# Antibody mutations against an anticodon-binding domain

The target is a bacterial anticodon-binding domain-containing protein.

Target sequence: MVHRAIFGSFERFIGILIEHYAGAFPTWLAPVQARVLPISQKHEEYARLVWERLRAARVRAELDDRNEKLGYRIRDAQVRKVPYMFVVGERERQASAVSVRHRTEEDLGAVPLDTVLADLAREIGTRAAVLTVGRS

Starting antibody Fv, with each chain numbered sequentially: VH: QVQLQQPGTELVKPGASVKLSCKASGYTFTDYYIHWVKQRPGQGLEWIGHIDPKYDVSNYNEKFKRMATLTVDKSSSTAYMQLSSLTSEDSAVYYCARRRSYRGKLTEYWGQGTSVTVSS VL: EIQMTQTTSSLSASLGDRVTISCRASQDIYNYLNWYQQKPDGTVKLLIYYASNLHSGVPSRFSGSGSGTDYSLTISNLEQEDIATYFCQQNLGLPKTFGGGTKLEIK

Predicted starting complex, target first:
């Protein structure tokens, strides 16, 4: 067999990346780039809309509508080092916005969804090393 | 006026536990994270962990995870850190700090620290 | 975990001097860098966040600079009250980590 096993090189490369970032990947590399968290069950419809918009924009997003307290769900996202948490309640739904939280504790407040999508697309597309959504 | 009140000193026997308090005033307690930091004599600062009082969410430095527990009492606006199974290596000043990062602006204020001495 | 290094542990300068304190990260921290002042009585205050932003109430003679792995705190026109130990901290990830500190003394 003359072919080299290129797939072994990918596994070693991924291991180097995990070690380098200590699991806190920049958004463009993160397995899950954002979680959408409805405050309560009555906000699940809007949360699904937000999640669908993120997925349509090629964002690796999860919808966390589990029957757990919001604090538990935020902690779970932090432990898993998800770059962004998008919290949605009635105020966010009425404003077509999301409350943006970074894993670095940065609170961006309510940001219009179209702005979030544009900022994420830029952050991912430029392979930015830092969290930029809602800063500019 | 923002204040974080910490007791000045604690004397503790080896193997015992201590619960350090950080009483906050002059701001809305649940709007800010509380961070805890250790400083041994002649040493630098070590981050122990933080707690978000709004959601009761804590993260710990792995080094301290087995001995430190962070809690809050919202009704008294007080953060607590319990340190268990203390040794002489745990003799240090322990600070609490209030921190919030909002729209690119970080604000942070520190308590005066509690000097913990672990001695027979 | 990200290691922060302040190679200079002690520094002496005269009143009115310009002093620069250096801090290096073990990896790029993308300007998520804070500077703290610890007075001899143990009082700690935030001076600079995000590498160059002045915290509220901090005199303008303090400034921060740098990028990537290399950062600096500069104190222009050194005053008696600036006798302190200065720490950097990375604010990119958990655990938050501090440099070893630079003690500033005035001749």

All structures and binding effects described here come from computation and were not measured.

## The CDR-H2 and CDR-L2 loops

The first variant carried heavy-chain Y55L in CDR-H2, where Tyr55 rested against the target's helical Leu70 and Ile74. The predicted loss was large. The antibody could no longer be placed reliably, suggesting that this greasy patch needed a broader surface than leucine offered.

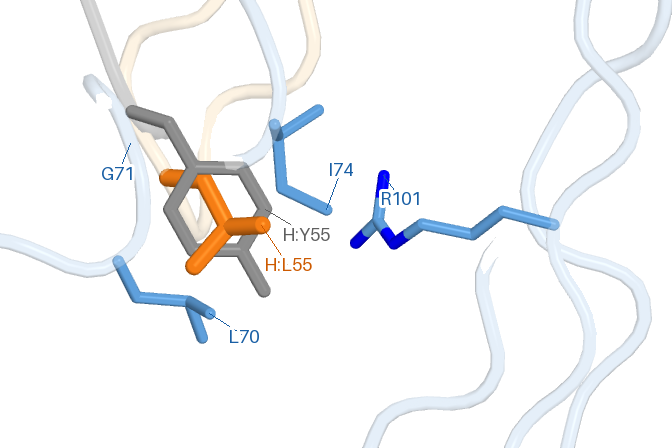
Heavy-chain Y55L near target Leu70, Gly71, Ile74 and Arg101, with the old side chain gray, the new one orange and target residues blue. Throughout, dashed lines are the polar contacts of just the one model drawn; the text follows the consensus of the predictions, so the two can differ.

Light-chain Y50H replaced a CDR-L2 tyrosine that only grazed target Arg135. Computed binding was essentially unchanged, and the starting design remained the current lead. The histidine made no lasting contact, as fits a peripheral position.

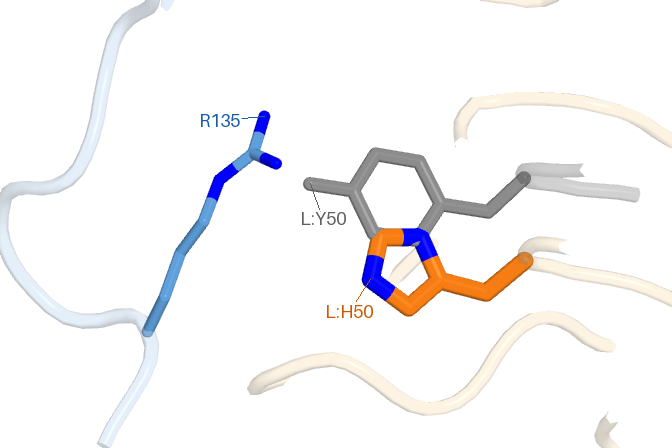
Light-chain Y50H with target Arg135.

Heavy-chain Y55M put a flexible methionine where tyrosine met target Leu70 and Ile74. The modelled interaction got weaker, though less severely than with leucine. The binding mode was again uncertain, so hydrophobicity without a ring seemed insufficient.

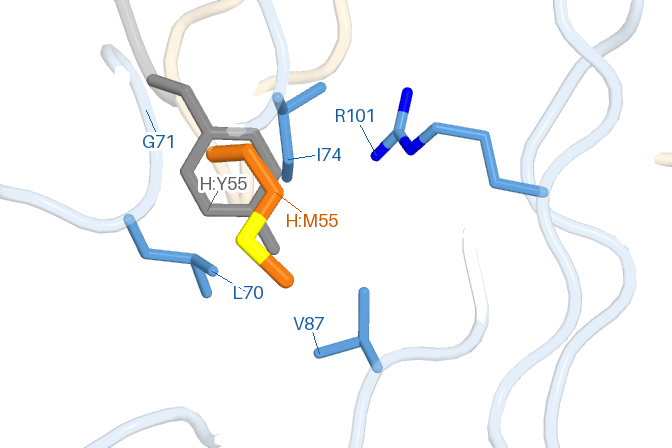
Heavy-chain Y55M with target Leu70, Gly71, Ile74, Val87 and Arg101.

## Around the target's Arg101–Leu108 stretch and neighbouring helix

In CDR-H3, heavy-chain S101R replaced a serine that hydrogen-bonded to target Glu106 and paired backbones with Asp107. The mutation was predicted to be tolerated, but was not kept. The arginine lay against target Leu108 and Arg135, where repulsion between like charges may have cancelled the benefit of packing.

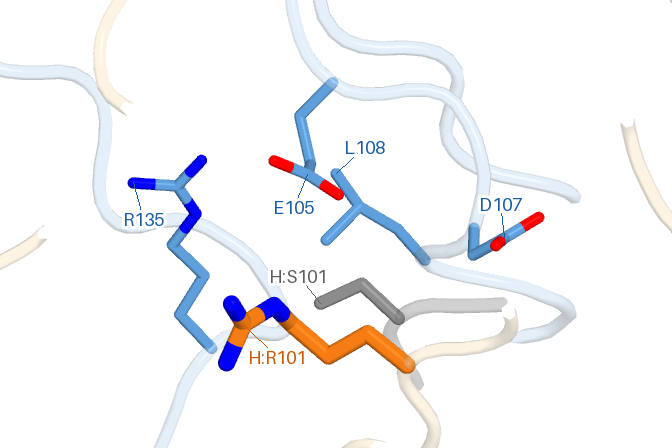
Heavy-chain S101R with target Glu105, Asp107, Leu108 and Arg135, the old binder overlaid on the new pose.

Heavy-chain D52F exchanged the CDR-H2 aspartate that formed a salt bridge with target Arg101. Computed binding went down. No dependable arrangement emerged, probably because a bulky, uncharged ring could not replace the charge pair.

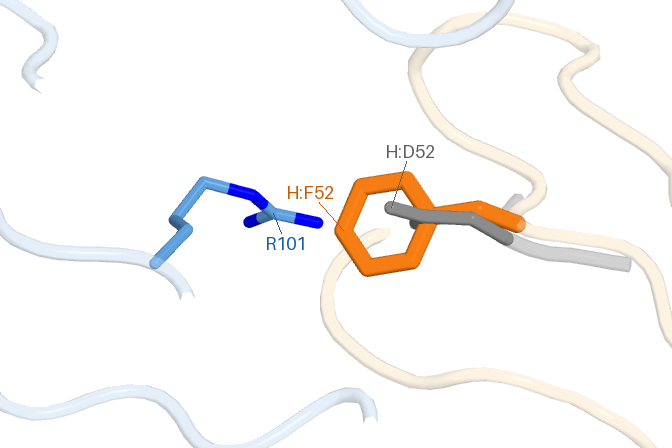
Heavy-chain D52F overlaid on the earlier design's pose, with target Arg101.

Light-chain K96S shortened a CDR-L3 lysine that just reached target Thr104 and Glu105. This was predicted to be damaging. The antibody's placement became doubtful, hinting that a positive charge near the glutamate mattered even with little direct contact.

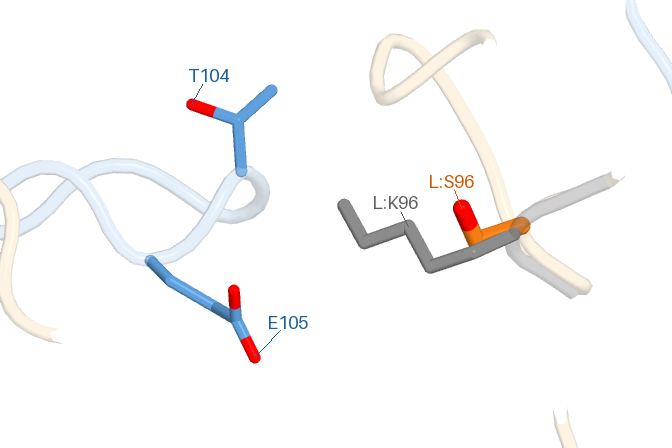
Light-chain K96S overlaid on the earlier design's pose, with target Thr104 and Glu105.

Heavy-chain V57D introduced an acid into CDR-H2, where valine sat against Gly71 and Arg75 of the target helix. The modelled interaction got much weaker. No clear binding mode remained; despite the nearby arginine, this spot apparently favored a nonpolar side chain.

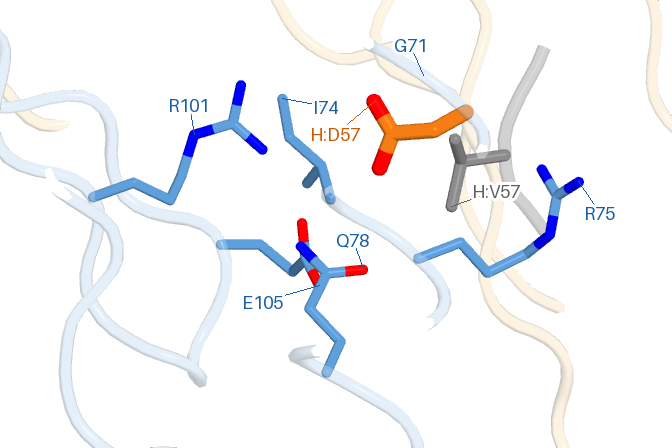
Heavy-chain V57D with target Gly71, Ile74, Arg75, Gln78, Arg101 and Glu105.

Heavy-chain Y102R changed a CDR-H3 tyrosine that leaned on target Asp107. The result was a predicted gain, and this variant became the current lead. Arg102 hydrogen-bonded to the backbone of target Asp107 and lay along Leu108 and Gly109, while light-chain Leu92 and Leu94 picked up contacts with target Val130 and Thr104. Arginine's reach and charge plausibly suited this acidic stretch, although it formed no salt bridge.

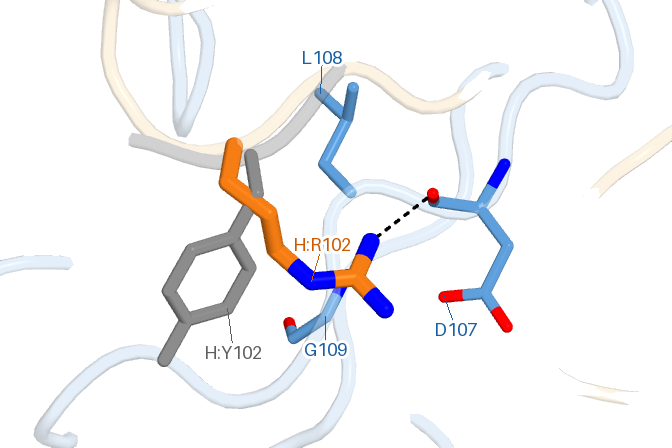
Heavy-chain Y102R with target Asp107, Leu108 and Gly109, the old binder overlaid on the new pose.

## CDR-H2 and CDR-L3 at the target's helix and tail

On this background, heavy-chain V57G removed the valine side chain, which now touched target Ile74 and Arg75. Computed binding fell sharply. The complex was poorly defined, perhaps because glycine left a gap and loosened the loop.

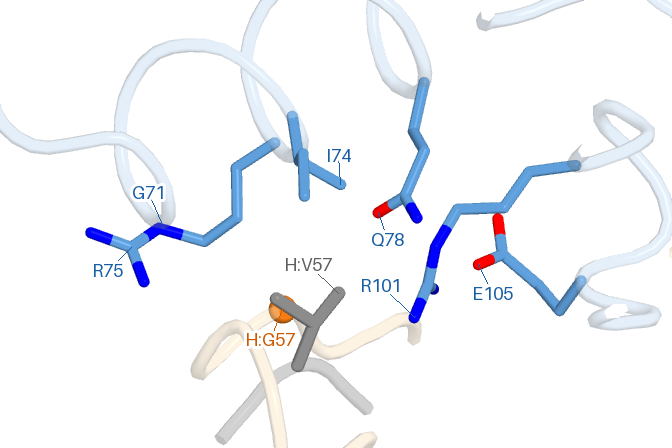
Heavy-chain V57G with target Gly71, Ile74, Arg75, Gln78, Arg101 and Glu105.

Heavy-chain N59D charged a CDR-H2 position that brushed target Gln78, Thr104 and Glu105. A predicted loss followed. The aspartate held no steady contact, and heavy-chain Arg102 lost its packing against target Gly109. Repulsion from target Glu105 is a possible cause.

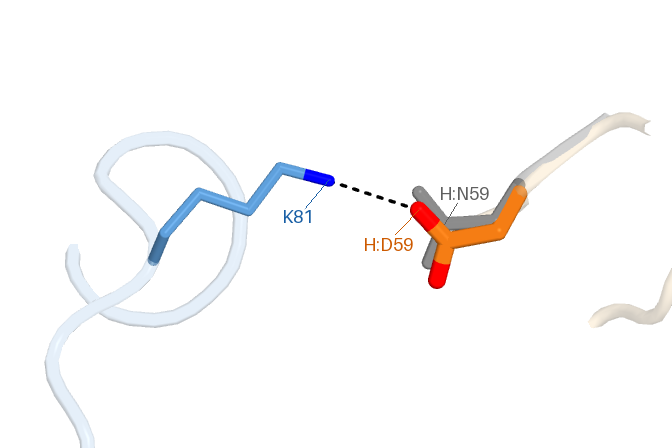
Heavy-chain N59D with target Lys81, the old binder overlaid on the new pose.

Light-chain L92Y enlarged the CDR-L3 leucine that nestled against Val130 in the target's C-terminal tail. It was predicted to be highly damaging. The antibody had no convincing placement, possibly because the ring was too bulky for this contact.

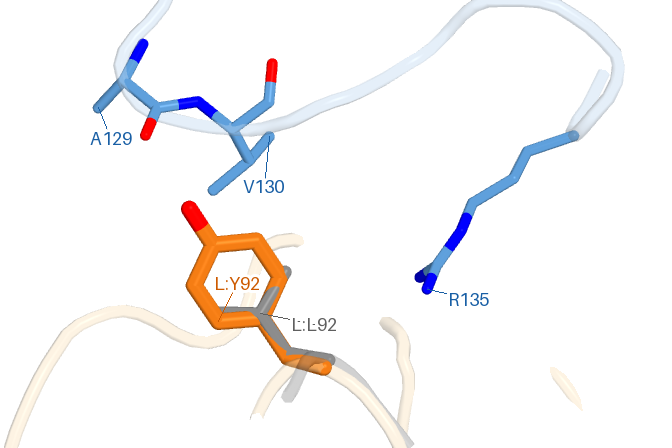
Light-chain L92Y overlaid on the earlier design's pose, with target Ala129, Val130 and Arg135.

Heavy-chain V57Q offered a longer, polar side chain in place of the valine against target Ile74 and Arg75. Here the modelled interaction became far weaker, with no reliable binding mode. Together with aspartate and glycine, this pointed to a need for compact, nonpolar bulk.

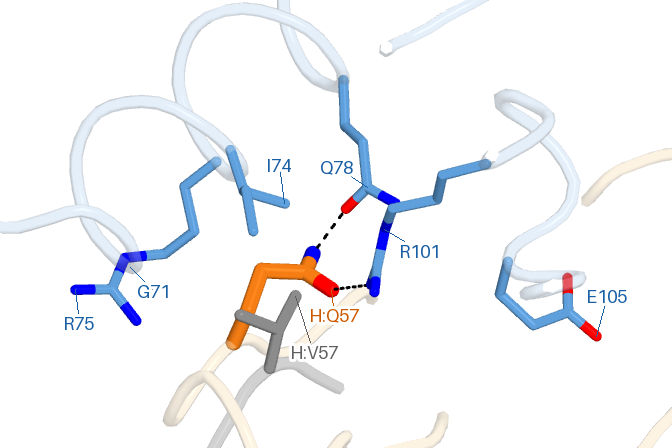
Heavy-chain V57Q with target Gly71, Ile74, Arg75, Gln78, Arg101 and Glu105.

## The centre of the interface and its flanks

Heavy-chain Y33F removed the hydroxyl from a CDR-H1 tyrosine that hydrogen-bonded to target Arg101 and the backbone of Glu105 and Asp107, and packed along Glu105 to Asp107. Computed binding held about level, leaving the current lead in place. Phenylalanine kept only the packing on target Glu106. The hydrogen bonds may have added little, or been offset by new contacts from heavy-chain Val57 to target Gly71 and light-chain Tyr32 to target Arg135.

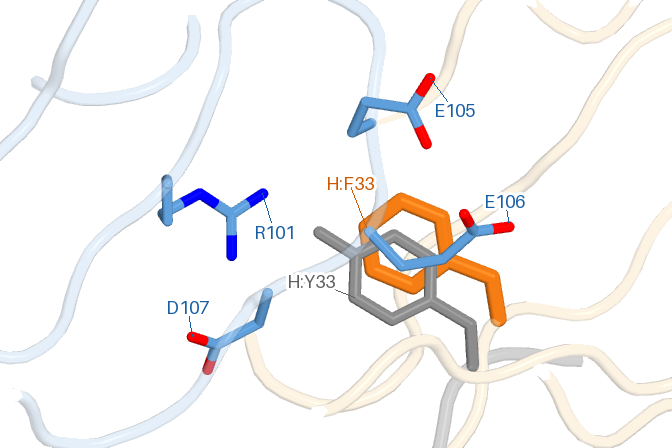
Heavy-chain Y33F with target Arg101, Glu105, Glu106 and Asp107.

Heavy-chain S101T added a methyl group to a serine that, in the current lead, only skimmed target Asp107 and Leu108. The mutation was predicted to be advantageous and joined Y102R in the current lead. Threonine packed against target Leu108, as arginine had, but without bringing a positive charge toward target Arg135, which may explain the difference.

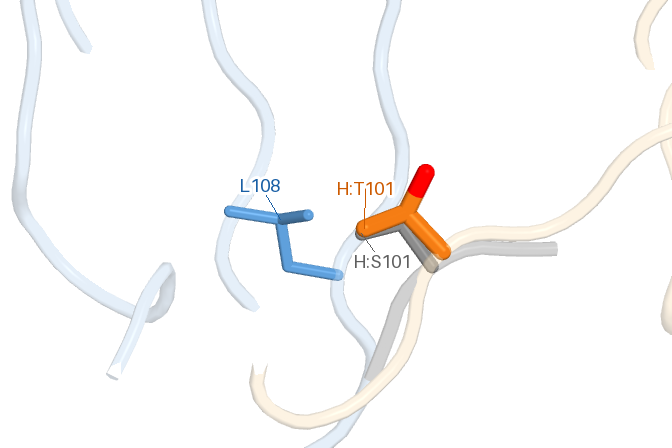
Heavy-chain S101T with target Leu108.

Light-chain G93Y placed a large ring at a CDR-L3 glycine in faint contact with target Thr104. Computed binding dropped. The tyrosine found no steady partner, and heavy-chain Tyr33 lost contacts with target Glu105 and Asp107, suggesting that the extra bulk shifted the interface.

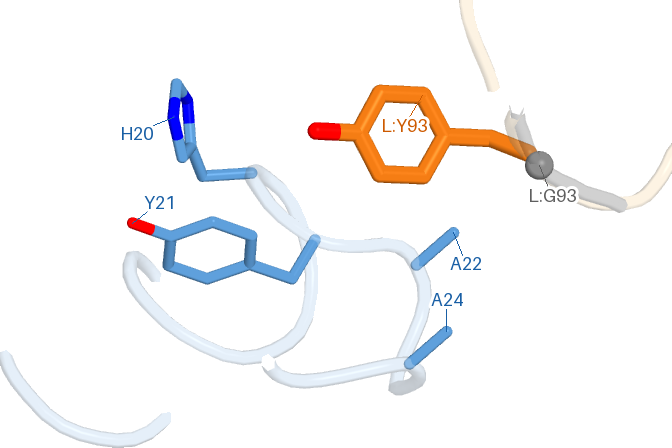
Light-chain G93Y with target His20, Tyr21, Ala22 and Ala24, the old binder overlaid on the new pose.

Heavy-chain S58T altered a CDR-H2 serine at the fringe of target Arg75 and Gln78. It was predicted to be neutral and was not carried forward. Light-chain Lys96 gained a salt bridge with target Glu105, but the threonine itself scarcely reached Gln78, so its methyl probably had little to pack against.

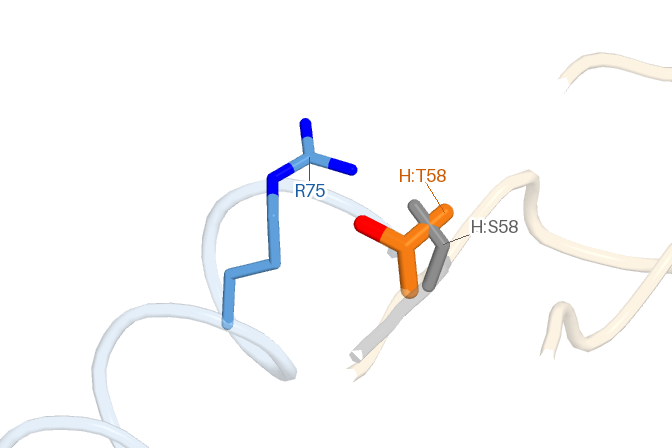
Heavy-chain S58T with target Arg75.

Heavy-chain Y55W enlarged the aromatic ring lying on target Leu70 and Ile74. The modelled interaction got stronger, and the mutation was kept. Tryptophan preserved both contacts and extended to target Ile39, so its broad, flat face likely covered the patch in a way leucine and methionine could not. The salt bridge between light-chain Lys96 and target Glu105 also appeared, but it had brought no net predicted gain with S58T.

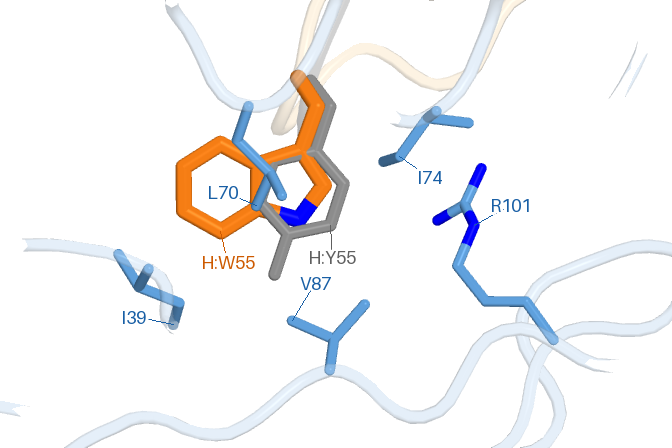
Heavy-chain Y55W with target Ile39, Leu70, Ile74, Val87 and Arg101.

## What the target wants from a binder

The best design combined heavy-chain Y102R, S101T and Y55W. Its interface was modelled with confidence, and its predicted binding was far better than that of the starting antibody.

Final sequence: VH: QVQLQQPGTELVKPGASVKLSCKASGYTFTDYYIHWVKQRPGQGLEWIGHIDPKWDVSNYNEKFKRMATLTVDKSSSTAYMQLSSLTSEDSAVYYCARRRTRRGKLTEYWGQGTSVTVSS VL: EIQMTQTTSSLSASLGDRVTISCRASQDIYNYLNWYQQKPDGTVKLLIYYASNLHSGVPSRFSGSGSGTDYSLTISNLEQEDIATYFCQQNLGLPKTFGGGTKLEIK

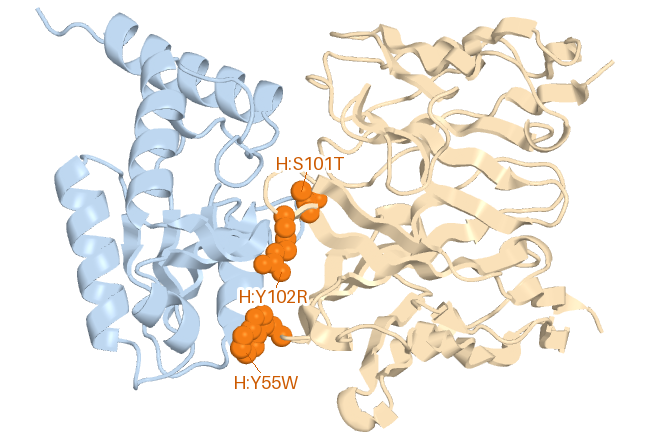
The whole final complex, with the target pale blue, the binder pale orange and side chains that differ from the start as orange spheres.

The predictions favored closely fitted nonpolar contacts: a large aromatic at heavy-chain 55 over target Ile39, Leu70 and Ile74, and a compact valine at heavy-chain 57 against target Gly71 and Ile74. They also favored threonine at heavy-chain 101 on target Leu108, and leucine at light-chain 92 on target Val130.

Among charged residues, they favored heavy-chain Asp52 opposite target Arg101 and light-chain Lys96 opposite target Glu105. Arginine was preferred to tyrosine at heavy-chain 102, although its direct contacts did not persist in the final model, leaving its role uncertain. Heavy-chain 33 and 58 and light-chain 50 accepted conservative changes.

The predictions argued against leucine or methionine at heavy-chain 55, glycine or polar residues at heavy-chain 57, an acid at heavy-chain 59, bulky rings at light-chain 92 and 93, and removing the charge from either salt bridge.